Side-chain replacements in a minibinder for YtrA

The binder covered a surface of the HTH-type transcriptional repressor YtrA made of helices, adjoining loops and a stretch of strand, where arginines and polar amides lay among small hydrophobic patches.

Target sequence: MPYHFNDTQPIYLQIIRLIKLNIVSGRWLPGERAPAVRELAVQYGVNPNTVQRSLSELEREGLMYSERTSGRFITKDAKQIQTVRDQMAQEYILQFVKNMLELGYHPQQIVTILEEEVEKSHEQ

The starting binder, with 63 residues and three helices: PRSDPEMDRLYQAGLADYLEEVDAFYAAVPESESNRLDNDPAFQALGDRFLAYDDAIEEFLAQ

The two are predicted to dock like this:
Amino acid sequence: MPYHFNDTQPIYLQIIRLIKLNIVSGRWLPGERAPAVRELAVQYGVNPNTVQRSLSELEREGLMYSERTSGRFITKDAKQIQTVRDQMAQEYILQFVKNMLELGYHPQQIVTILEEEVEKSHEQ
Amino acid sequence: PRSDPEMDRLYQAGLADYLEEVDAFYAAVPESESNRLDNDPAFQALGDRFLAYDDAIEEFLAQ
């Protein structure tokens, strides 16, 4: 399936986010070999330079490491993965609360709505 | 996976040079405008050179 990136934001940052989601969700496991740059570039429909920029940033953040001609691998550092997962979750929570307050919801209403929505997701 | 120390050294040196060129392109534009690089012929050519280099290394290692 072709991926469509938001053209108002840097594509390499969107790729970083997609890969972070794969890592923190466990779709890509610690120590596992990541897909090659060529494969990712084809999958995302982007210039391989953009993928390389994204992977380099992920290495600088400690989520990936390189091994010679073997390629890039998902970090084995479970603490770093958890740190990134918690950071992403906090960003989601803060943006959700901010948006709901802008719509005029009272804080307790926000909690109730969230609880109901979570319960609906489990029923499906 | 074949172990060839000289080929590995050449590959890593080439990769380091390539990454410096990629970083230079990104440093030359504001982050909010980095998507314009996708339409820059020199940026596209850099990507094509990487893919050709990567293909050549894979072909050599498969012998």

Binder helix 1 ran past target N49, Q52, R53 and R68, helix 2 met the segment around target I11, and helix 3 reached from target N49 to R38. All structures and outcomes were computed, and none was measured. Each variant was made from and compared with the best design so far, called the parent. Below, residues belong to the binder unless marked as the target's.

The first variant combined E31R, L46E and G47N. Loop residue E31 had rested on target Y12, while in helix 3, L46 lay against target N49 and G47 grazed it. Predicted engagement was greatly reduced, and no reliable binding pose emerged. A new charge and added bulk may have crowded target N49.

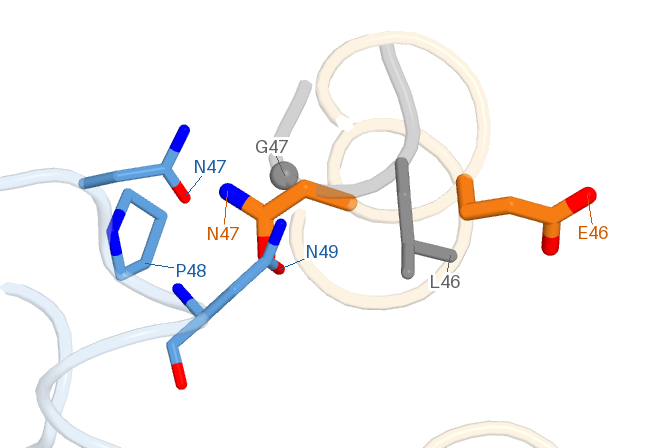
G47N and L46E, overlaid on the parent's pose near target N47, P48 and N49, with old side chains gray, new ones orange and target residues blue. Each close-up shows one of several predicted models, with close polar atoms joined by dashes; the description keeps to bonds found in a majority of the models.

S34D and D38I changed helix 2 residues that skimmed the target, and F43H changed a helix 3 ring lying against target N47 and N49. The modelled interface was much less stable. The binder could not be placed with confidence, leaving the cause uncertain.

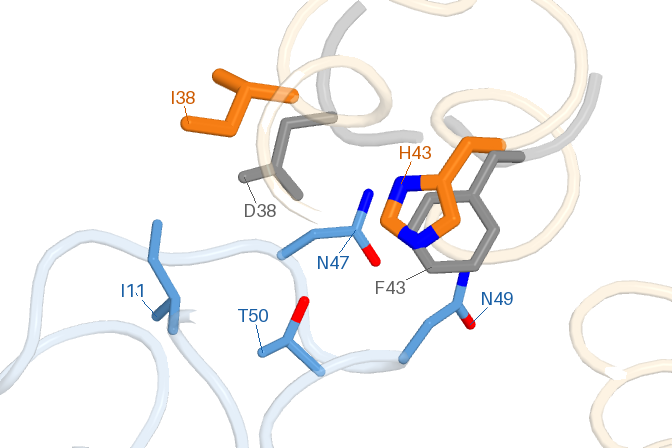
F43H and D38I beside target I11, N47, N49 and T50.

Next came S3R, Q12E and D38E. S3 had no lasting contact, Q12 hydrogen-bonded to the backbone of target R68, and D38 hardly reached target N47 and T50. The predicted binding verdict was favorable, and this variant became the parent. E12 formed a salt bridge with target R68 as D8 lost its own. E38 lay against target V46 and hydrogen-bonded to target T50 and the N47 backbone, suggesting that glutamate's extra methylene supplied useful reach.

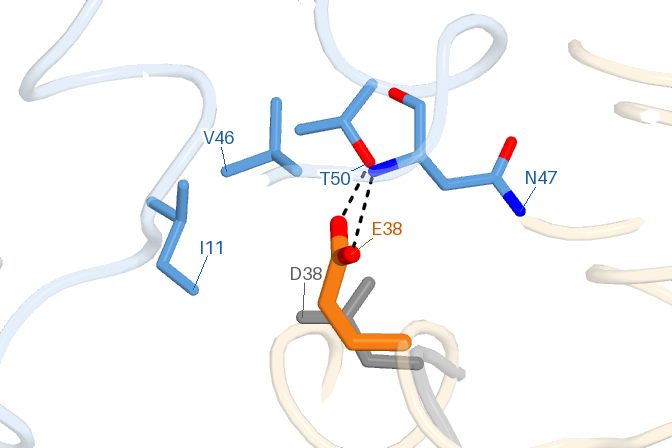
D38E among target I11, V46, N47 and T50.

Y18E, V22L and L46F altered side chains from helices 1 and 3 that surrounded target N49. Computed engagement fell sharply, with no dependable pose. The larger leucine and phenylalanine may have left too little room for that asparagine.

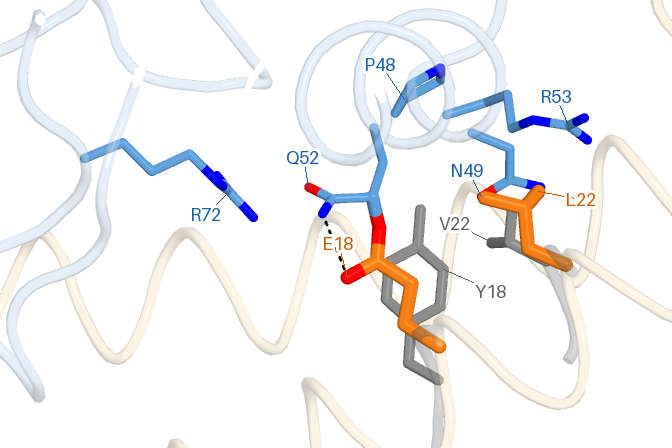
V22L and Y18E near target N49, Q52 and R53.

S34R accompanied F50L and D55N in helix 3, where F50 had touched target V37 and P48 and D55 had paired with target R38. The interface was predicted to be far less stable, and its geometry was unresolved. Losing the ring and the charge pair may have loosened helix 3.

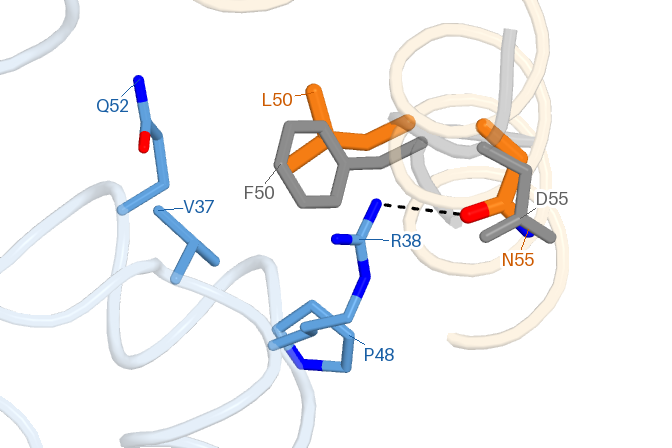
F50L and D55N near target V37, R38 and P48.

Y26Q, F43Y and L51Y replaced residues resting on target Y12 and R53, N47 and N49, and R38 and P48, respectively. The computed verdict was unfavorable. Y43 gained hydrogen bonds to target T50 and Y51 kept leucine's contacts, but Q26 missed target Y12 and D23 lost its salt bridge to target R53. The losses possibly outweighed the added bonds.

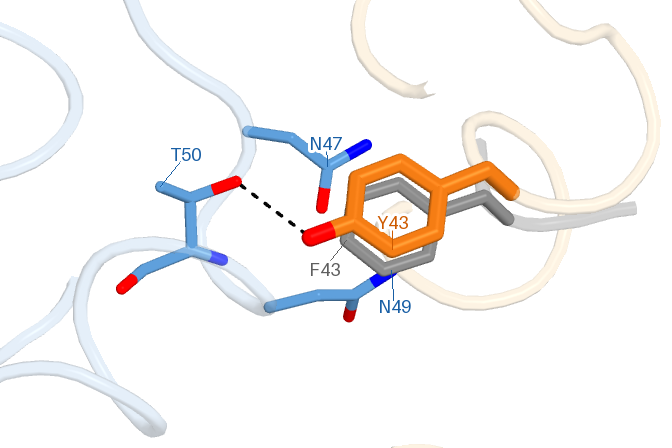
F43Y beside target N47, N49 and T50.

V22I and L46M changed two neighbors of target N49, while E31R replaced an acid touching target P10 and hydrogen-bonding to target Y12. Predicted engagement declined. I22 spread onto target Q52 and R53, but R31 and M46 made only glancing contact, which may explain the decline.

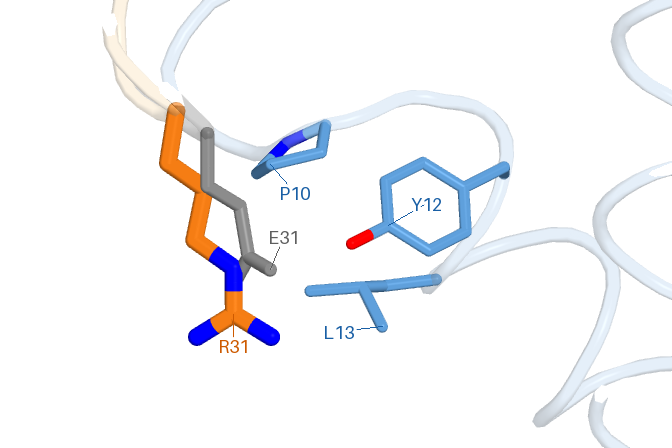
E31R near target P10, Y12 and L13.

N35G, G47D and D54R followed. N35 in helix 2 had hydrogen-bonded to the backbone of target Q9 and I11, the G47 backbone had bonded to target N49, and D54 had grazed target R38. Modelled stability dropped steeply, with no trustworthy pose. Loss of the amide, crowding at position 47 and repulsion from target R38 were all possible causes.

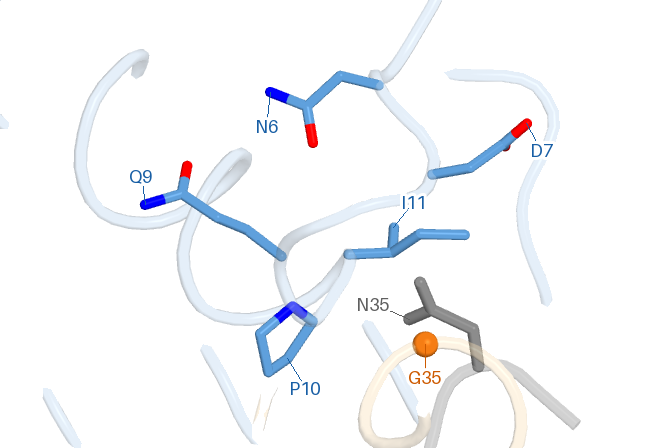
N35G beside target Q9, P10 and I11.

Another variant joined N35G to E31D, shortening the partner of target Y12, and to R3D, at a position without stable contacts. The predicted verdict was unfavorable. G35 lost the bonds to the target backbone and D31 retained only target P10, so both probably loosened the hold on this segment.

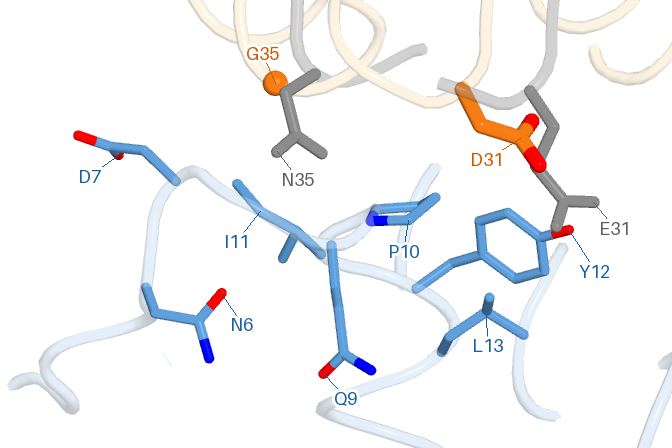
N35G and E31D along target Q9, P10, I11 and Y12.

N35G was then combined with E12Q, at the salt bridge to target R68, and A13Q, away from the contacts. Computed engagement was reduced. Q12 bonded to the backbone of target R68 and D8 resumed the salt bridge, making the uncompensated loss of the N35 bonds the likelier cause.

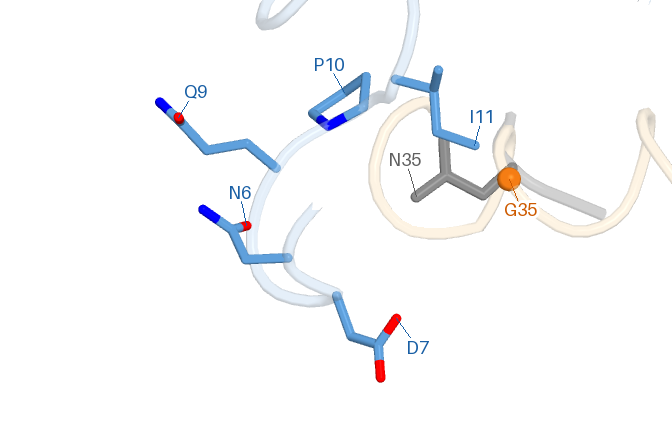
N35G facing target Q9, P10 and I11.

Y18T, E38L and D54W replaced a ring on target N49 and Q52, the acid bonded to target N47 and T50, and a marginal neighbor of target R38. The predicted interface was much less stable. W54 settled against target R38, but T18 and L38 scarcely made contact. Threonine was probably too short, and leucine's side chain cannot form hydrogen bonds.

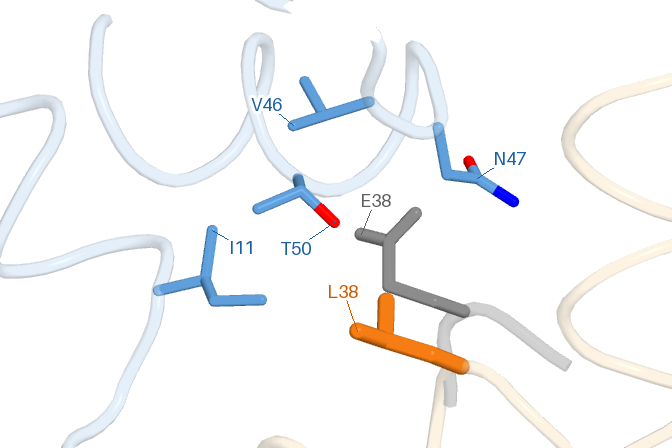
E38L among target I11, V46, N47 and T50.

Y18Q, E20A and E21Q all lay in helix 1. Of the old residues, only Y18 had steady contacts, with target N49 and Q52. The computed binding verdict was favorable, and all three replacements were carried forward. Q18 hydrogen-bonded to both target amides, although E31 lost target Y12. Amide pairing plausibly suited this polar patch, though removing two negative charges may also have mattered.

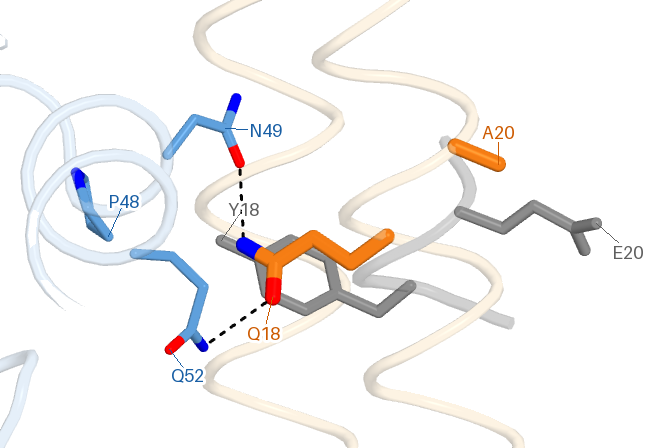
Y18Q and E20A, with target P48, N49 and Q52.

N35W replaced the amide bonded to the target backbone, while F50Q and I57Q changed residues now only brushing target Q52 and T69. Predicted engagement was greatly reduced, and no pose was reliable. Tryptophan probably could not reproduce asparagine's compact bonding geometry.

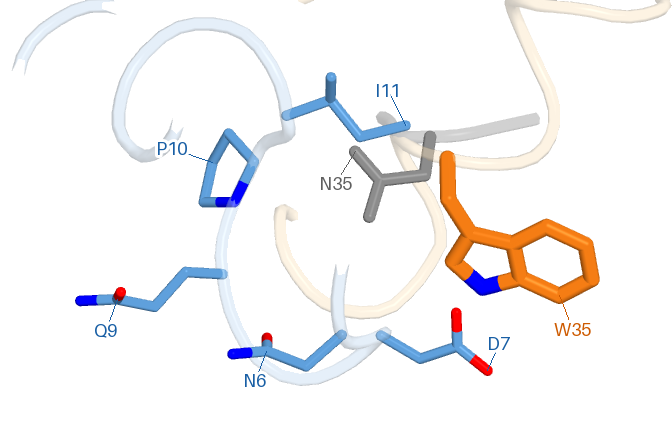
N35W beside target Q9, P10 and I11.

N35H changed the same amide, together with L46Y and G47N next to target N49. The modelled interface was far less stable, with no convincing placement. Disrupted backbone bonds or crowding around target N49 could have been responsible.

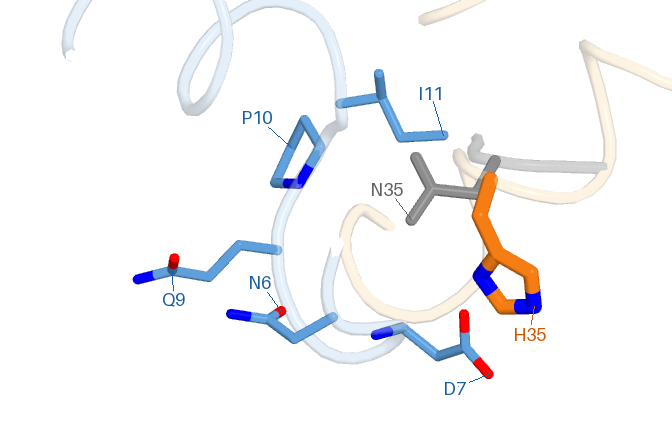
N35H beside target Q9, P10 and I11.

Y11F, L15K and L51F altered contacts with target R68 and T69, Q52, and R38 and P48, respectively. The predicted verdict was strongly unfavorable. F51 kept its neighbors, but F11 and K15 barely reached the target, and D8 lost its bond to target T69. Lysine may have been repelled by the target's nearby arginines.

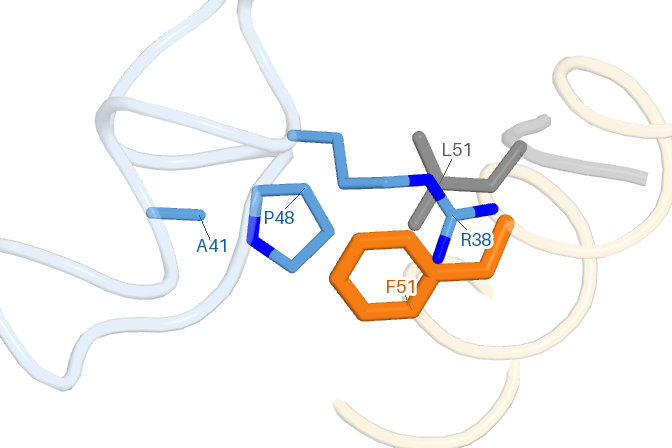
L51F near target R38, A41 and P48.

L19N and L61Y, at leucines touching target Q52 and S56 and target T69, respectively, came with N35G. Computed engagement fell greatly. N19 bonded to target S56 and Y61 stayed on target T69, while G35 made a backbone bond to target D7. These bonds apparently could not replace the leucine packing and the N35 contacts.

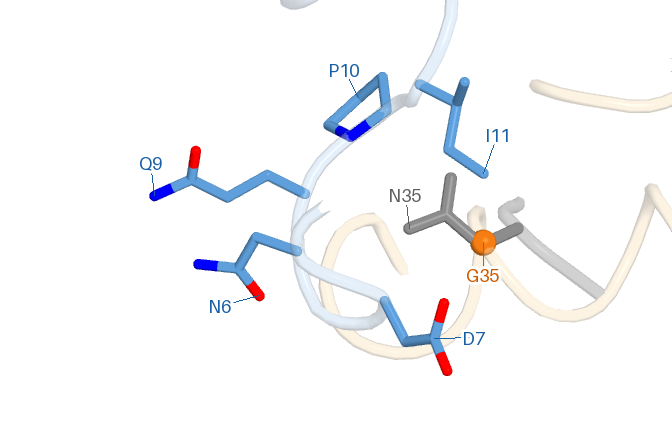
N35G near target D7, Q9, P10 and I11.

P1L changed the free terminus, Y11H the ring on target R68 and T69, and E31D the acid on target P10. The interface was predicted to be less stable. D31 gained a hydrogen bond to target Y12, but H11 and D8 lost target R68 and L15 left target Q52, suggesting a poorer seat for helix 1.

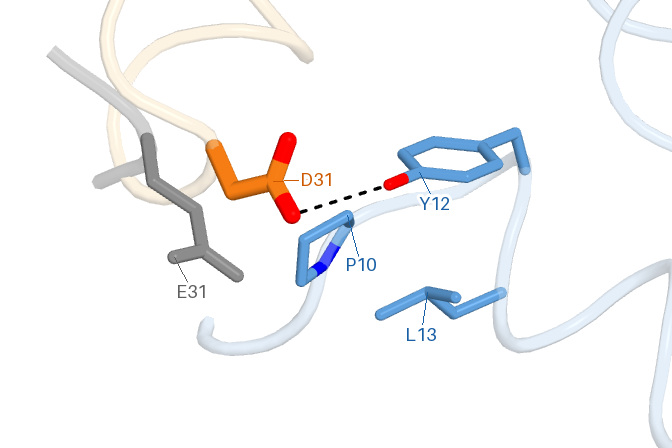
E31D near target P10, Y12 and L13.

L15E replaced a helix 1 leucine resting on target Q52, alongside D48E and D54V at helix 3 positions without lasting contacts. The predicted binding verdict was favorable, making this variant the parent. E15 hydrogen-bonded to target Q52 and formed a salt bridge with target R72, while E48 and V54 remained unengaged. Charge complementarity would fit both this result and the earlier lysine, though neither replacement was tested alone.

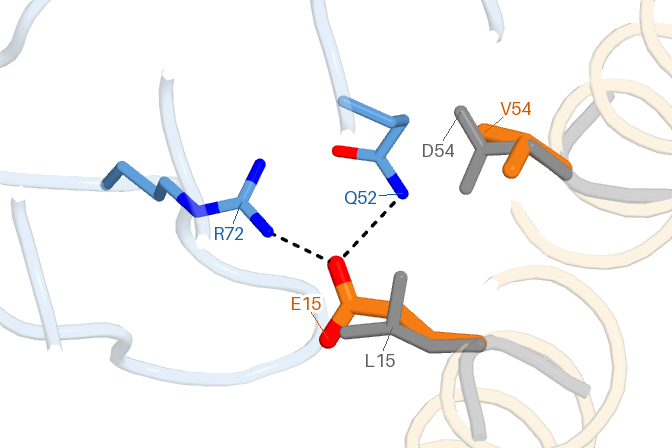
L15E and D54V, with target Q52 and R72.

E31D and N35G again changed the residues facing target P10 and I11, now with R36L at a noncontacting position. Predicted engagement was greatly reduced. D31 kept target P10 and L36 made no steady contact, but G35 lost the bonds to the target backbone. Q18 also lost its bond to target Q52, hinting that the disturbance spread.

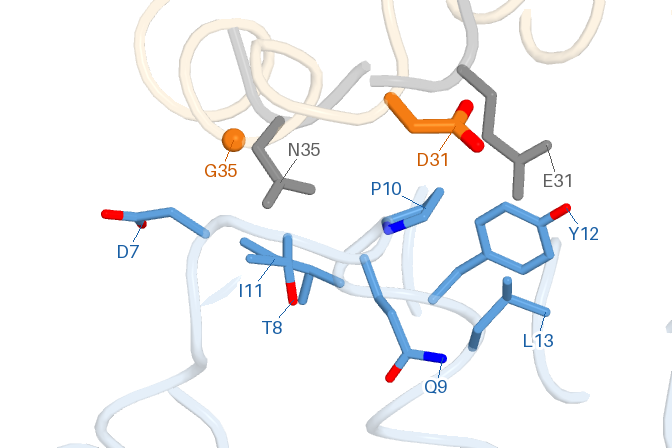
N35G and E31D along target Q9, P10, I11 and Y12.

The best design carried S3R, Q12E, L15E, Y18Q, E20A, E21Q, D38E, D48E and D54V. Its interface was confidently modelled, and its predicted binding was far better than that of the starting design.

Final sequence: PRRDPEMDRLYEAGEADQLAQVDAFYAAVPESESNRLENDPAFQALGERFLAYVDAIEEFLAQ

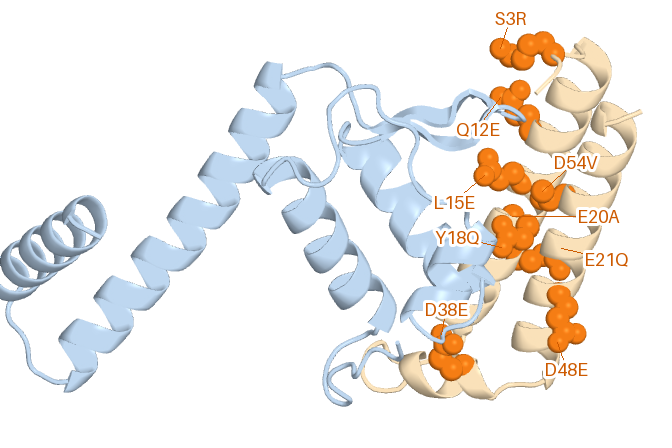
The final complex, with the target pale blue, the binder pale orange and side chains that differ from the start as orange spheres.

Overall, the predictions favored acids facing the target's arginines: E12 at target R68, E15 at target R72, D23 at target R53 and D55 at target R38. They also favored polar side chains of suitable reach, with Q18 at target N49 and Q52, E38 at target N47 and T50, and N35 at the backbone of target Q9 and I11. Every variant that replaced N35 fared worse. Aromatic Y11, Y26 and F43 and aliphatic L19, V22, L46 and L51 supplied the packing.

Because replacements always came in groups, these preferences remained inferences. The predictions argued against losing the amide at binder position 35, adding bulk or charge at 46 and 47 beside target N49, placing a positive charge at 15, and making 38 hydrophobic.